Mutating a minibinder against a Weeksellaceae thioredoxin family protein

The target is a thioredoxin family protein from Weeksellaceae, with this sequence: MSQKFQEIINSERPVLIDFFATWCQPCKIQSSVLNTVKENVGEGARIIKVDVDQYPALAAQYGVRGVPTLAVFKNGELL

The starting binder has 74 residues: REEEEAYFPGLNVAIRITRTPGVIIIRFIYYDEDDDEGRRERRRRGARAMRRFALRIRDPLVRLVLLPFARQNQ

Folding the sequences together gives this model.
């Protein structure tokens, strides 16, 4: 998954990663947040959900110690 | 300086933004609803931090992420 993930975040569009877990009740609030973002950006950004229990190494790589956590990537630009 | 935090009382959540090369990490720290004393202190502290937070968070996508929380700020 690491190589595929790198291809995703290096795209021309910004990528928003939603780190969530199925046991996380506040993560339901994040769905509403992401819907608002999606309504405003349309195809201008890519939104991807990552279950931290399925991809723990990826979560650890970005210091994701708790959920919900969002990571925003912009290819070729300093954020 | 690479980390900014603000409290959003409408959802009783602290939002911590950490900037690193190539990625912005946005961590959401939700508090228990029954902690009124802590909520008042966080609200007082958060008002000062909110000005600093607003000045330093300029990314349009990040600002869109924050919008629902700002709308809950009554």
């Amino acid at each position: 998954m690491s190589q595929k993930f790198q291809e995703i975040i290096n795209s021309e569009r910004p990528v928003l990663i939603d780190f969530f877990a199925t046991w996380c009740q506040p993560c339901k609030i994040q769905s509403s947040v992401l819907n608002t973002v999606k309504e405003n950006v349309g195809e201008g950004a890519r939104i991807i959900k990552v279950d931290v229990d399925q991809y723990p190494a990826l979560a650890a790589q970005y210091g994701v110690r708790g959920v919900p956590t969002l990571a925003v990537f912009k290819n070729g630009e300093l954020l | 300086r690479e980390e900014e935090e603000a409290y959003f009382p409408g959802l009783n959540v602290a939002i911590r933004i950490t900037r690193t090369p190539g990625v912005i990490i946005i961590r959401f720290i939700y508090y228990d609803e029954d902690d009124d004393e802590g909520r008042r202190e966080r609200r007082r502290r958060g008002a000062r931090a909110m000005r600093r937070f607003a000045l330093r968070i300029r990314d349009p996508l990040v600002r869109l992420v924050l919008l629902p929380f700002a709308r809950q700020n009554q």

Every structure here is computed, and every effect on binding is judged from those predicted interfaces rather than measured.

1. We begin with two binder mutations, Arg19Lys and Phe28Tyr. Arg19 only grazes target Leu79, while Phe28, on the binder's third strand, rests against target Gln30, Pro68 and Leu70 and makes a backbone hydrogen bond to that proline. Predicted binding is essentially unchanged, so the starting design remains the running best. Tyr28 keeps those contacts and adds a hydrogen bond to target Gln30, but binder Tyr30 loses its own bond to that glutamine. The exchange may simply cancel out.

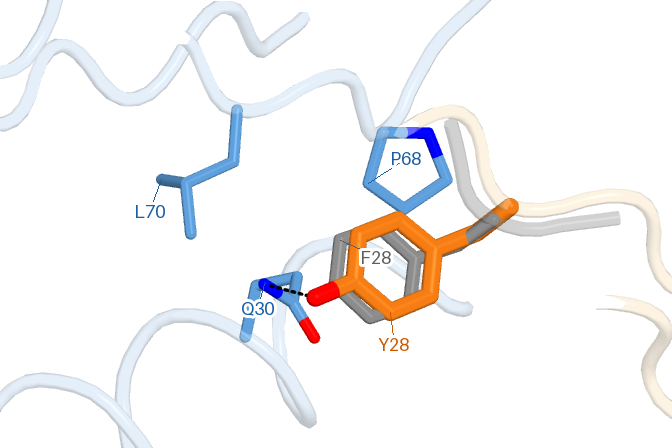
Phe28Tyr beside target Gln30, Pro68 and Leu70, with the old side chain gray, the new one orange and target residues blue. These views use one predicted model apiece and draw its polar contacts as dashes; the discussion ignores those that don't recur across predictions.

2. Next come Ile26Lys and Tyr30Lys, on the same strand. Ile26 meets target Leu70 through both its side chain and a backbone hydrogen bond; Tyr30 covers target Pro26, Ile29 and Pro68 and bonds to Gln30. The predicted effect is strongly negative. No reliable binding arrangement emerges, plausibly because burying charges against these largely nonpolar surfaces is costly.

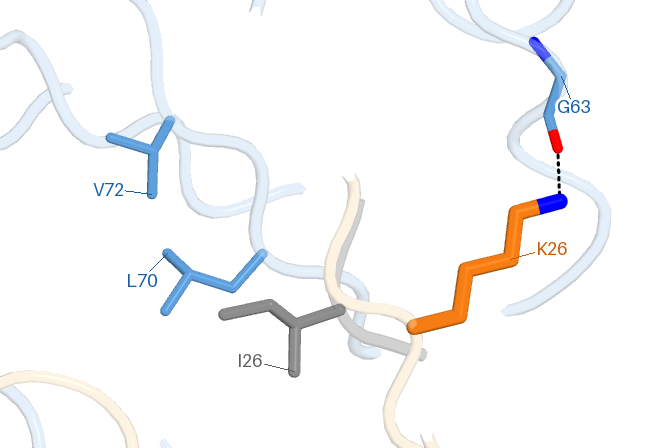
Ile26Lys with target Gly63, Leu70 and Val72.

3. This mutant combines Arg27Asn with Val65Ala. Arg27 skims target Pro68 and Thr69, and Val65, in the binder's second helix, leans on target Leu70. The pair is predicted to diminish binding. Asn27 gains a hydrogen bond to target Thr69, but Ala65 hardly reaches target Val33, Val37 and Leu70, and binder Tyr30 loses its hydrogen bond. Alanine may be too small for this hydrophobic space.

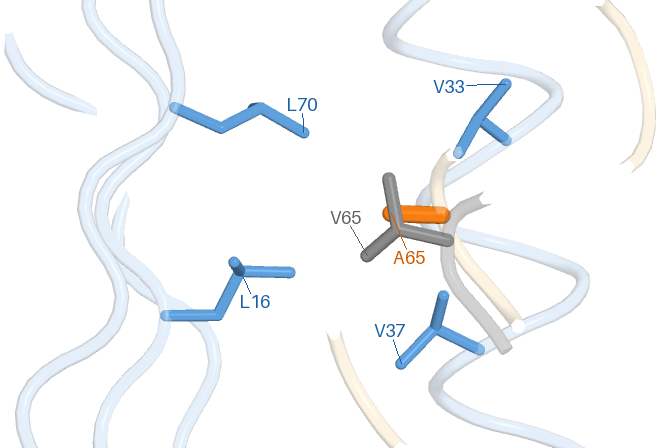
Val65Ala among target Leu16, Val33, Val37 and Leu70.

4. Now Ile26Lys is paired with Tyr30Asp, again replacing the isoleucine at target Leu70 and the ring over target Pro26, Ile29 and Pro68. Predicted binding falls sharply, and the complex cannot be placed with confidence. Switching the charge at binder position 30 offers no rescue, although the shared Lys26 could account for both results.

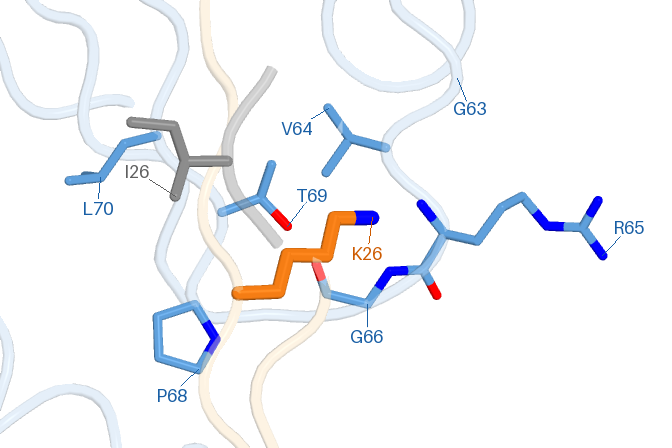
Ile26Lys, laid onto the earlier design's pose, near target Pro68, Thr69 and Leu70.

5. We turn to Asp59Arg and Leu61Tyr. Asp59, in a binder loop, forms a salt bridge with target Lys74, and helical Leu61 touches target Val72. The predicted effect is heavily negative, with no dependable model of the complex. Arginine would face a like charge and tyrosine may crowd the site, but we cannot separate the two.

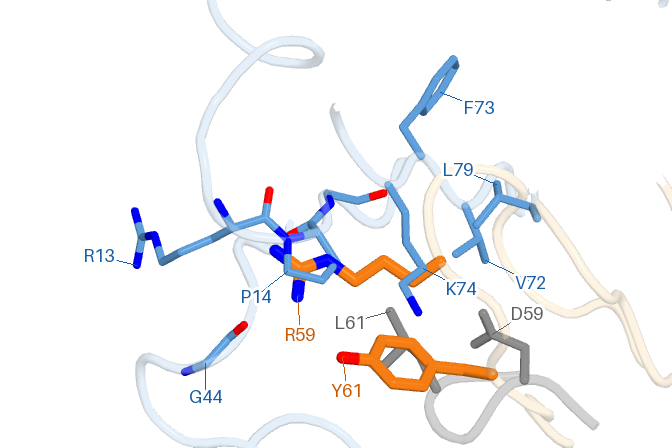
Leu61Tyr and Asp59Arg, laid onto the earlier design's pose, near target Pro14, Val72 and Lys74.

6. Val23Ile and Val65Ile each add one carbon. The strand residue Val23 contacts target Ala71 and Phe73, and Val65 contacts target Leu70. The prediction shows no real change, and the running best stands. Ile23 now meets target Tyr62 and Phe73, Ile65 reaches target Leu16 as well as Leu70, and binder Gly22 gains a backbone hydrogen bond to target Lys74. Both sites seem to accept a slightly larger hydrophobic group without rewarding it.

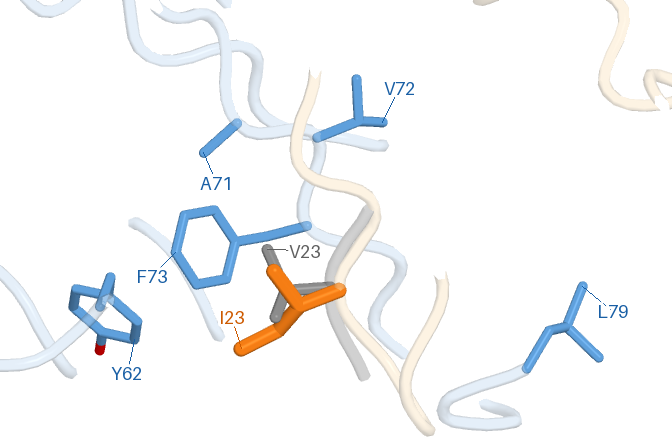
Val23Ile with target Tyr62, Ala71 and Phe73.

7. Here Leu64Glu joins Val65Ile. In the running best, Leu64 lies against target Val37 and Asn40, and Val65 against target Leu70. The predicted effect is neutral. Glu64 makes only glancing contact, Ile65 shifts to target Leu16, and binder Gln72 picks up target Val33, while binder Ile26 and Tyr30 lose some contacts. Position 64 may lie near enough to solvent to tolerate a charge.

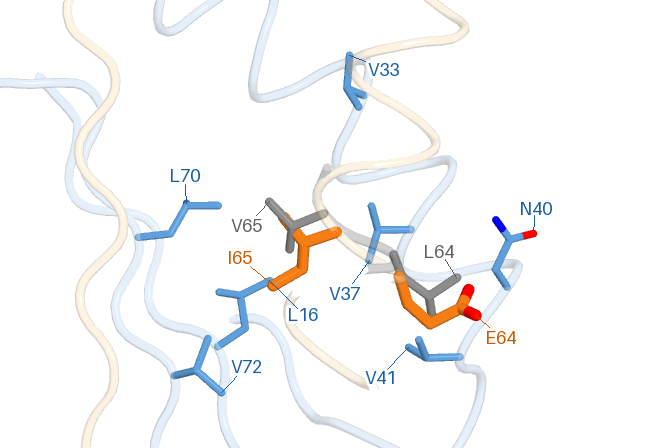
Val65Ile and Leu64Glu near target Leu16, Val37, Asn40 and Leu70.

8. Leu61Thr and Phe69Leu shrink two helix residues, which touch target Val72 and Val33 respectively. Predicted binding holds about level, so neither is carried forward. Both replacements keep their partners, and binder Leu64 adds target Val41, though binder Ile26 and Tyr30 again give up contacts. Smaller side chains apparently suffice here while they still reach the target.

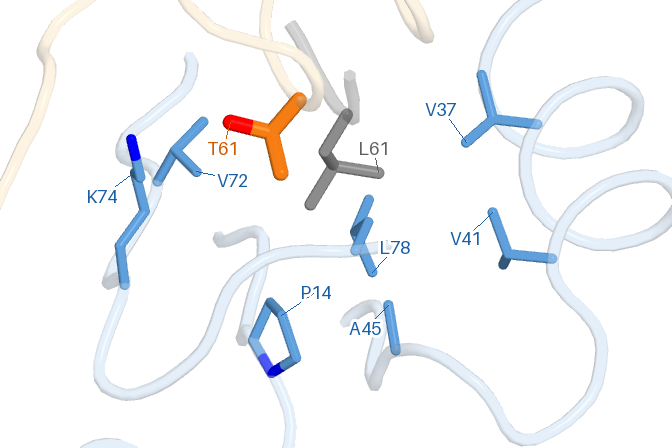
Leu61Thr near target Val41, Ala45 and Val72.

9. Back on the strand, we have Ile25Phe and Phe28Asn. Ile25 sits against target Ala71, and Phe28 against target Gln30, Pro68 and Leu70. The predicted effect is negative. Phe25 adds target Tyr62, but Asn28 has only a hydrogen bond to target Gln30, a bond that binder Tyr30 loses. The ring's packing and the backbone bond to target Pro68 both vanish, which probably outweighs the gain.

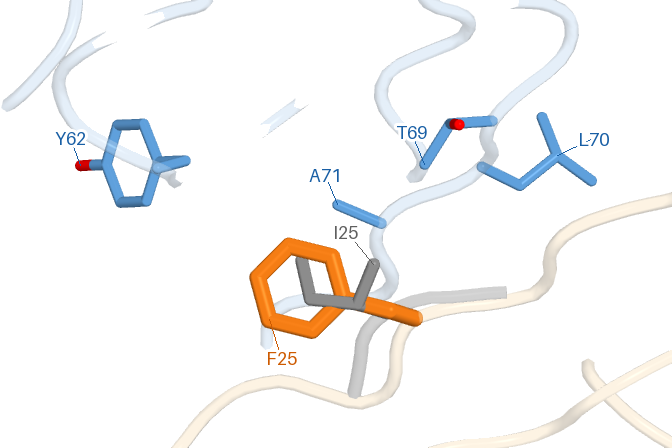
Ile25Phe with target Tyr62, Thr69, Leu70 and Ala71.

10. Phe28Ser and Asp59Trp replace that same ring and the aspartate paired with target Lys74. Together they are predicted to diminish binding. Ser28 bonds to target Gln30 and retains the backbone bond but loses the packing, while Trp59 lies against target Lys74 and Leu78 with no salt bridge. Either loss could be responsible, despite some new contacts along the binder's helix.

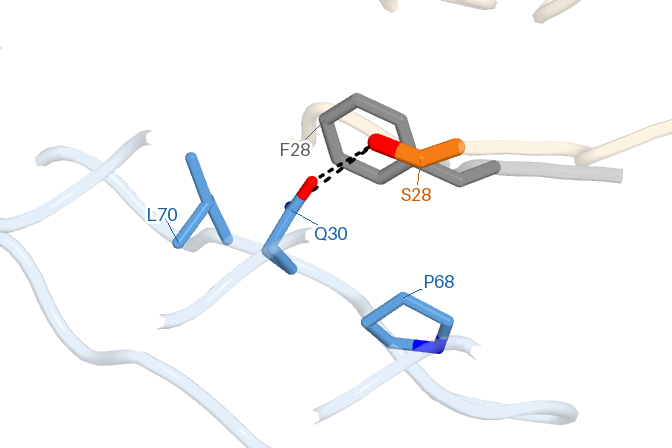
Phe28Ser beside target Gln30, Pro68 and Leu70.

11. The next mutations are Asp32Tyr and Pro68Asn. Asp32, in a binder loop, has no consistent partner on the target, and the binder's Pro68, within its second helix, touches target Val33. This mutant is predicted to boost binding greatly and becomes the running best. Tyr32 also has no consistent partner, whereas Asn68 meets target Thr36 and Val37. Binder Leu61, Val62 and Val65 gain target Leu16, Val72 and Val37 respectively, although binder Val23 and Tyr30 shed some contacts. Proline lacks the backbone hydrogen a helix uses for bonding, so removing it may let the helix settle better. Still, neither mutation is tested alone.

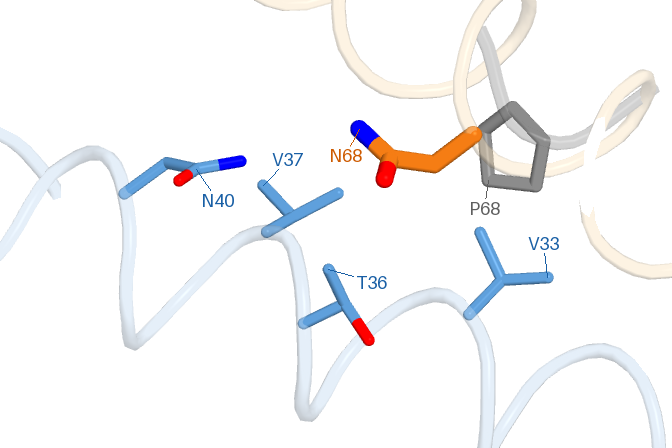
Pro68Asn with target Val33, Thr36, Val37 and Asn40.

12. On this new background come Ile26Phe and Gln72His. Ile26 holds target Leu70, while Gln72, further along the binder's helix, hydrogen bonds to target Ser32 and Thr36 and touches Val33. The predicted effect is negative. Phe26 keeps its contacts and adds target Val72, but His72 lies against target Ile29 and Val33 without either hydrogen bond. Binder Asn68 and Phe69 also lose contacts. Glutamine's flexible amide probably suits this polar spot better.

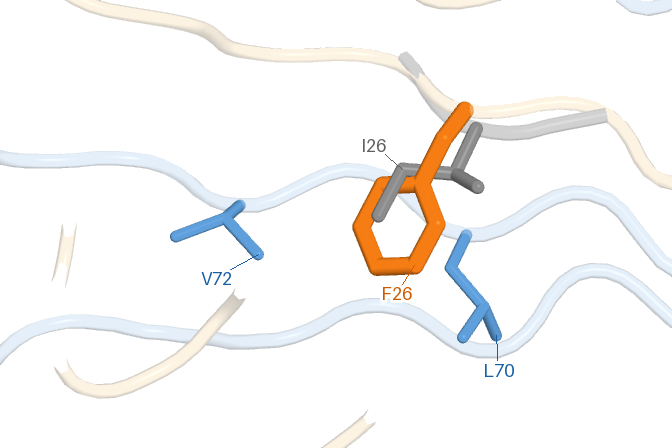
Ile26Phe beside target Leu70 and Val72.

13. Phe28His and Phe69Met exchange two binder phenylalanines, the first at target Gln30, Pro68 and Leu70, the second now at target Ile29 and Val33. We get a predicted drop in binding. His28 keeps the proline and leucine but lets go of the glutamine, and Met69 merely brushes the valine. Thinner coverage at either site is a likely cause.

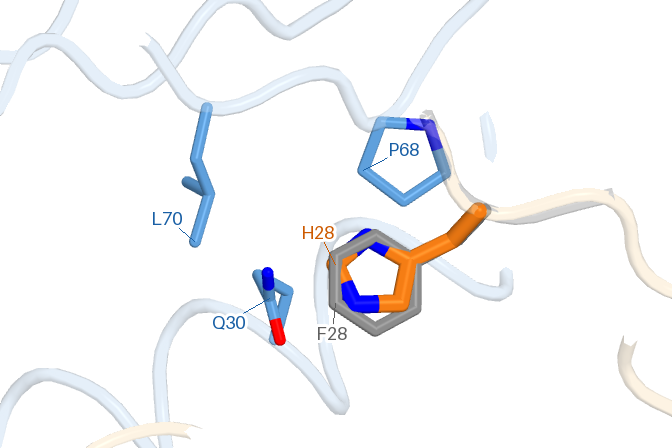
Phe28His with target Gln30, Pro68 and Leu70.

14. This mutant carries Ile24Met and Phe28Tyr. Ile24 currently contributes just a backbone hydrogen bond to target Val72, and Phe28 occupies its usual site by target Gln30, Pro68 and Leu70. The predicted effect is positive, and both mutations enter the running best. Met24 keeps the backbone bond and reaches target Leu79, while Tyr28 adds a hydrogen bond to target Gln30. Binder Pro21 gains target Leu78, though binder Asn68 loses its contacts. Unlike in the first mutant, binder Tyr30 has no bond to Gln30 left to lose, so the hydroxyl may now be a net gain. The methionine could matter just as much.

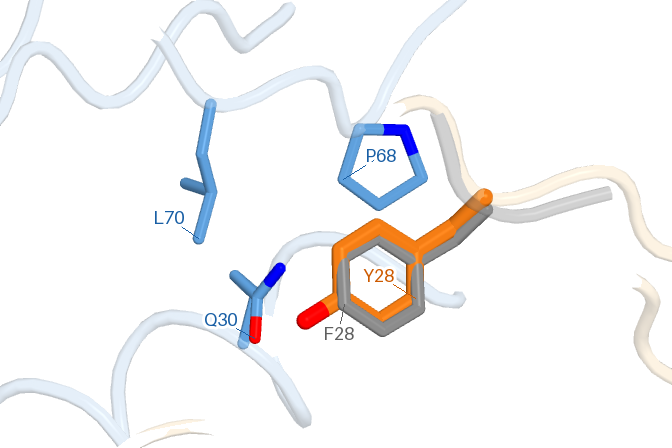
Phe28Tyr beside target Gln30, Pro68 and Leu70.

15. Met24Leu and Tyr28Trp revisit those positions, where the methionine touches target Leu79 and the tyrosine bonds to target Gln30. These mutations are predicted to diminish binding. Leu24 keeps only its backbone bond; Trp28 preserves the packing and backbone bond but lacks the bond to the glutamine. Binder Pro21 and Val65 also lose contacts. Extra ring area apparently cannot make up for these losses.

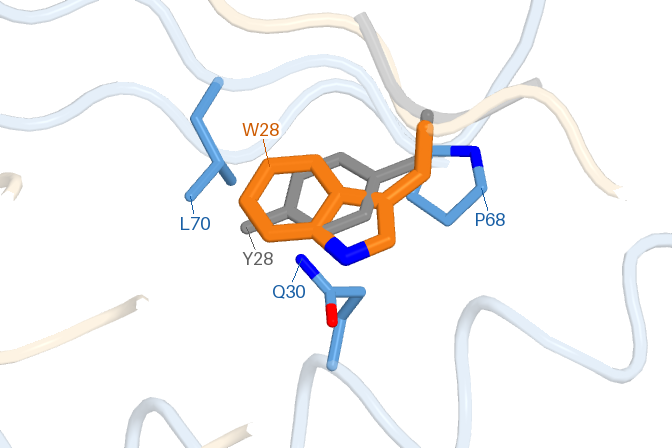
Tyr28Trp with target Gln30, Pro68 and Leu70.

16. Now consider Ile25Met and Tyr28Thr. Ile25 touches target Ala71, and Tyr28 spans target Gln30, Pro68 and Leu70. The predicted effect is severely negative. Met25 still meets the alanine, but Thr28 retains only the backbone bond, and binder Met24 loses target Leu79. As with asparagine and serine, a small side chain probably leaves the ring's site unfilled.

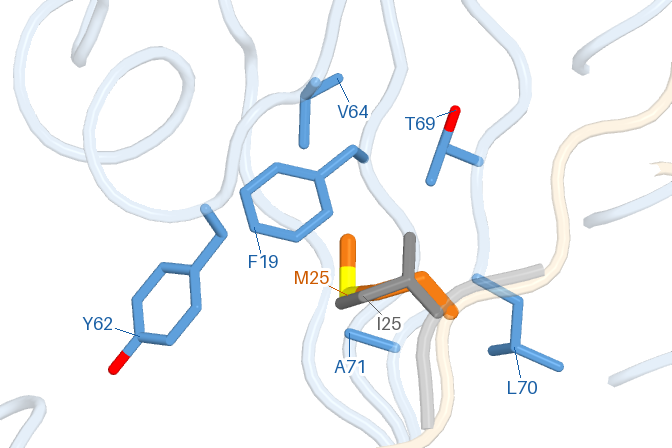
Ile25Met near target Tyr62, Thr69, Leu70 and Ala71.

17. In the helix we have Leu61Phe and Val65Pro. Leu61 now contacts target Leu16 and Ala45, and Val65 contacts target Leu34 and Val37. Binding is predicted to diminish. Both replacements actually touch more of the target, with Phe61 adding Pro14, Val41 and Gly44, and Pro65 adding Leu70. However, binder Tyr28 loses target Leu70, and binder Gln72 loses its bond to target Thr36. The proline may distort the helix, or the larger ring may displace it.

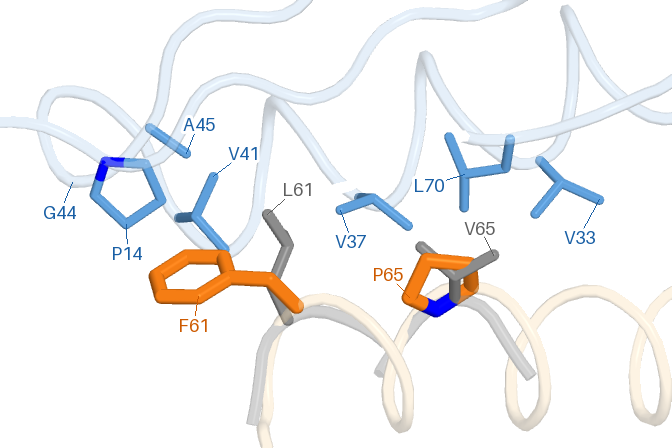
Leu61Phe and Val65Pro near target Pro14, Val37, Val41, Ala45 and Leu70.

18. Leu61Val and Phe69Gln alter the leucine at target Leu16 and Ala45 and the ring at target Ile29 and Val33. The predicted effect is negative. Val61 trades the alanine for target Pro14, and Gln69 bonds to target Gln30 but leaves Ile29. Binder Pro21, Met24 and Tyr28 each lose a contact with a target leucine. The new hydrogen bond seems too little to repay the lost hydrophobic packing.

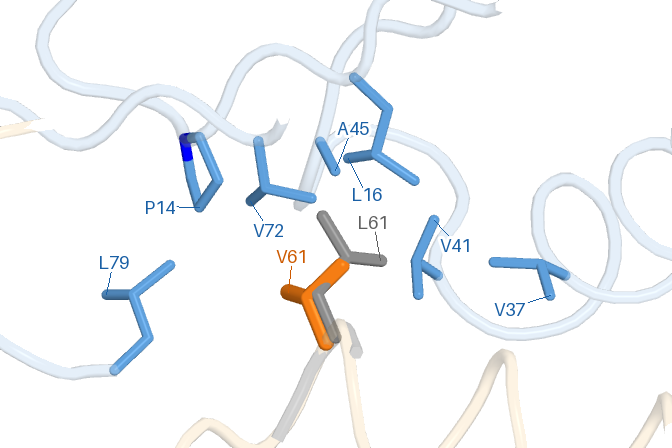
Leu61Val near target Pro14, Leu16 and Ala45.

The best design overall is mutant 14, which carries Ile24Met, Phe28Tyr, Asp32Tyr and Pro68Asn. Its interface is modelled with confidence, and its predicted binding is far better than that of the starting design.

Its sequence is: REEEEAYFPGLNVAIRITRTPGVMIIRYIYYYEDDDEGRRERRRRGARAMRRFALRIRDPLVRLVLLNFARQNQ

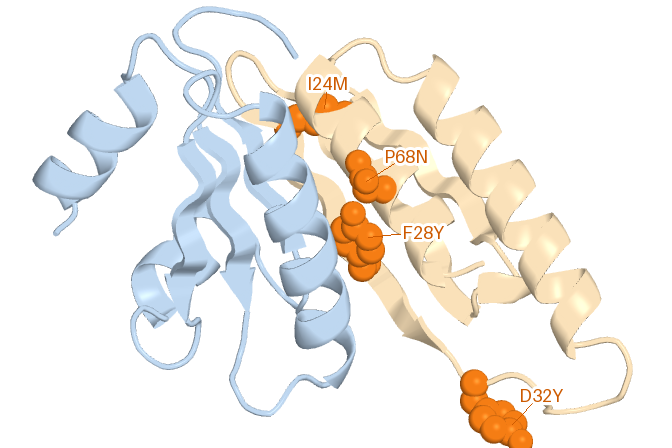
The final complex, with the target pale blue, the binder pale orange and side chains that differ from the start shown as orange spheres.

So what does this target want? The predictions favor a binder strand running alongside the target's own, with backbone hydrogen bonds from binder positions 22, 24, 26 and 28 to target Lys74, Val72, Leu70 and Pro68. Positions 23 to 26 are best kept hydrophobic, with methionine at 24 reaching target Leu79 and isoleucine at 26 covering target Leu70. Binder position 28 favors a six-membered ring, especially tyrosine with its bond to target Gln30, and binder Tyr30 covers target Pro26 and Pro68.

Along the binder's helix, the predictions favor moderately sized nonpolar residues at 61, 62 and 65, facing target Leu16, Leu34, Val37, Ala45 and Val72, and phenylalanine at 69 over target Ile29 and Val33. Position 64 appears more forgiving. Two polar anchors are worth keeping: binder Asp59 against target Lys74, and binder Gln72 against target Ser32 and Thr36.

The predictions argue against charges at binder positions 26 and 30, small side chains or tryptophan at 28, aromatic rings at 61, and proline at 65 or 68. Since every mutant changes two residues at once, each of these preferences is an inference from paired mutations.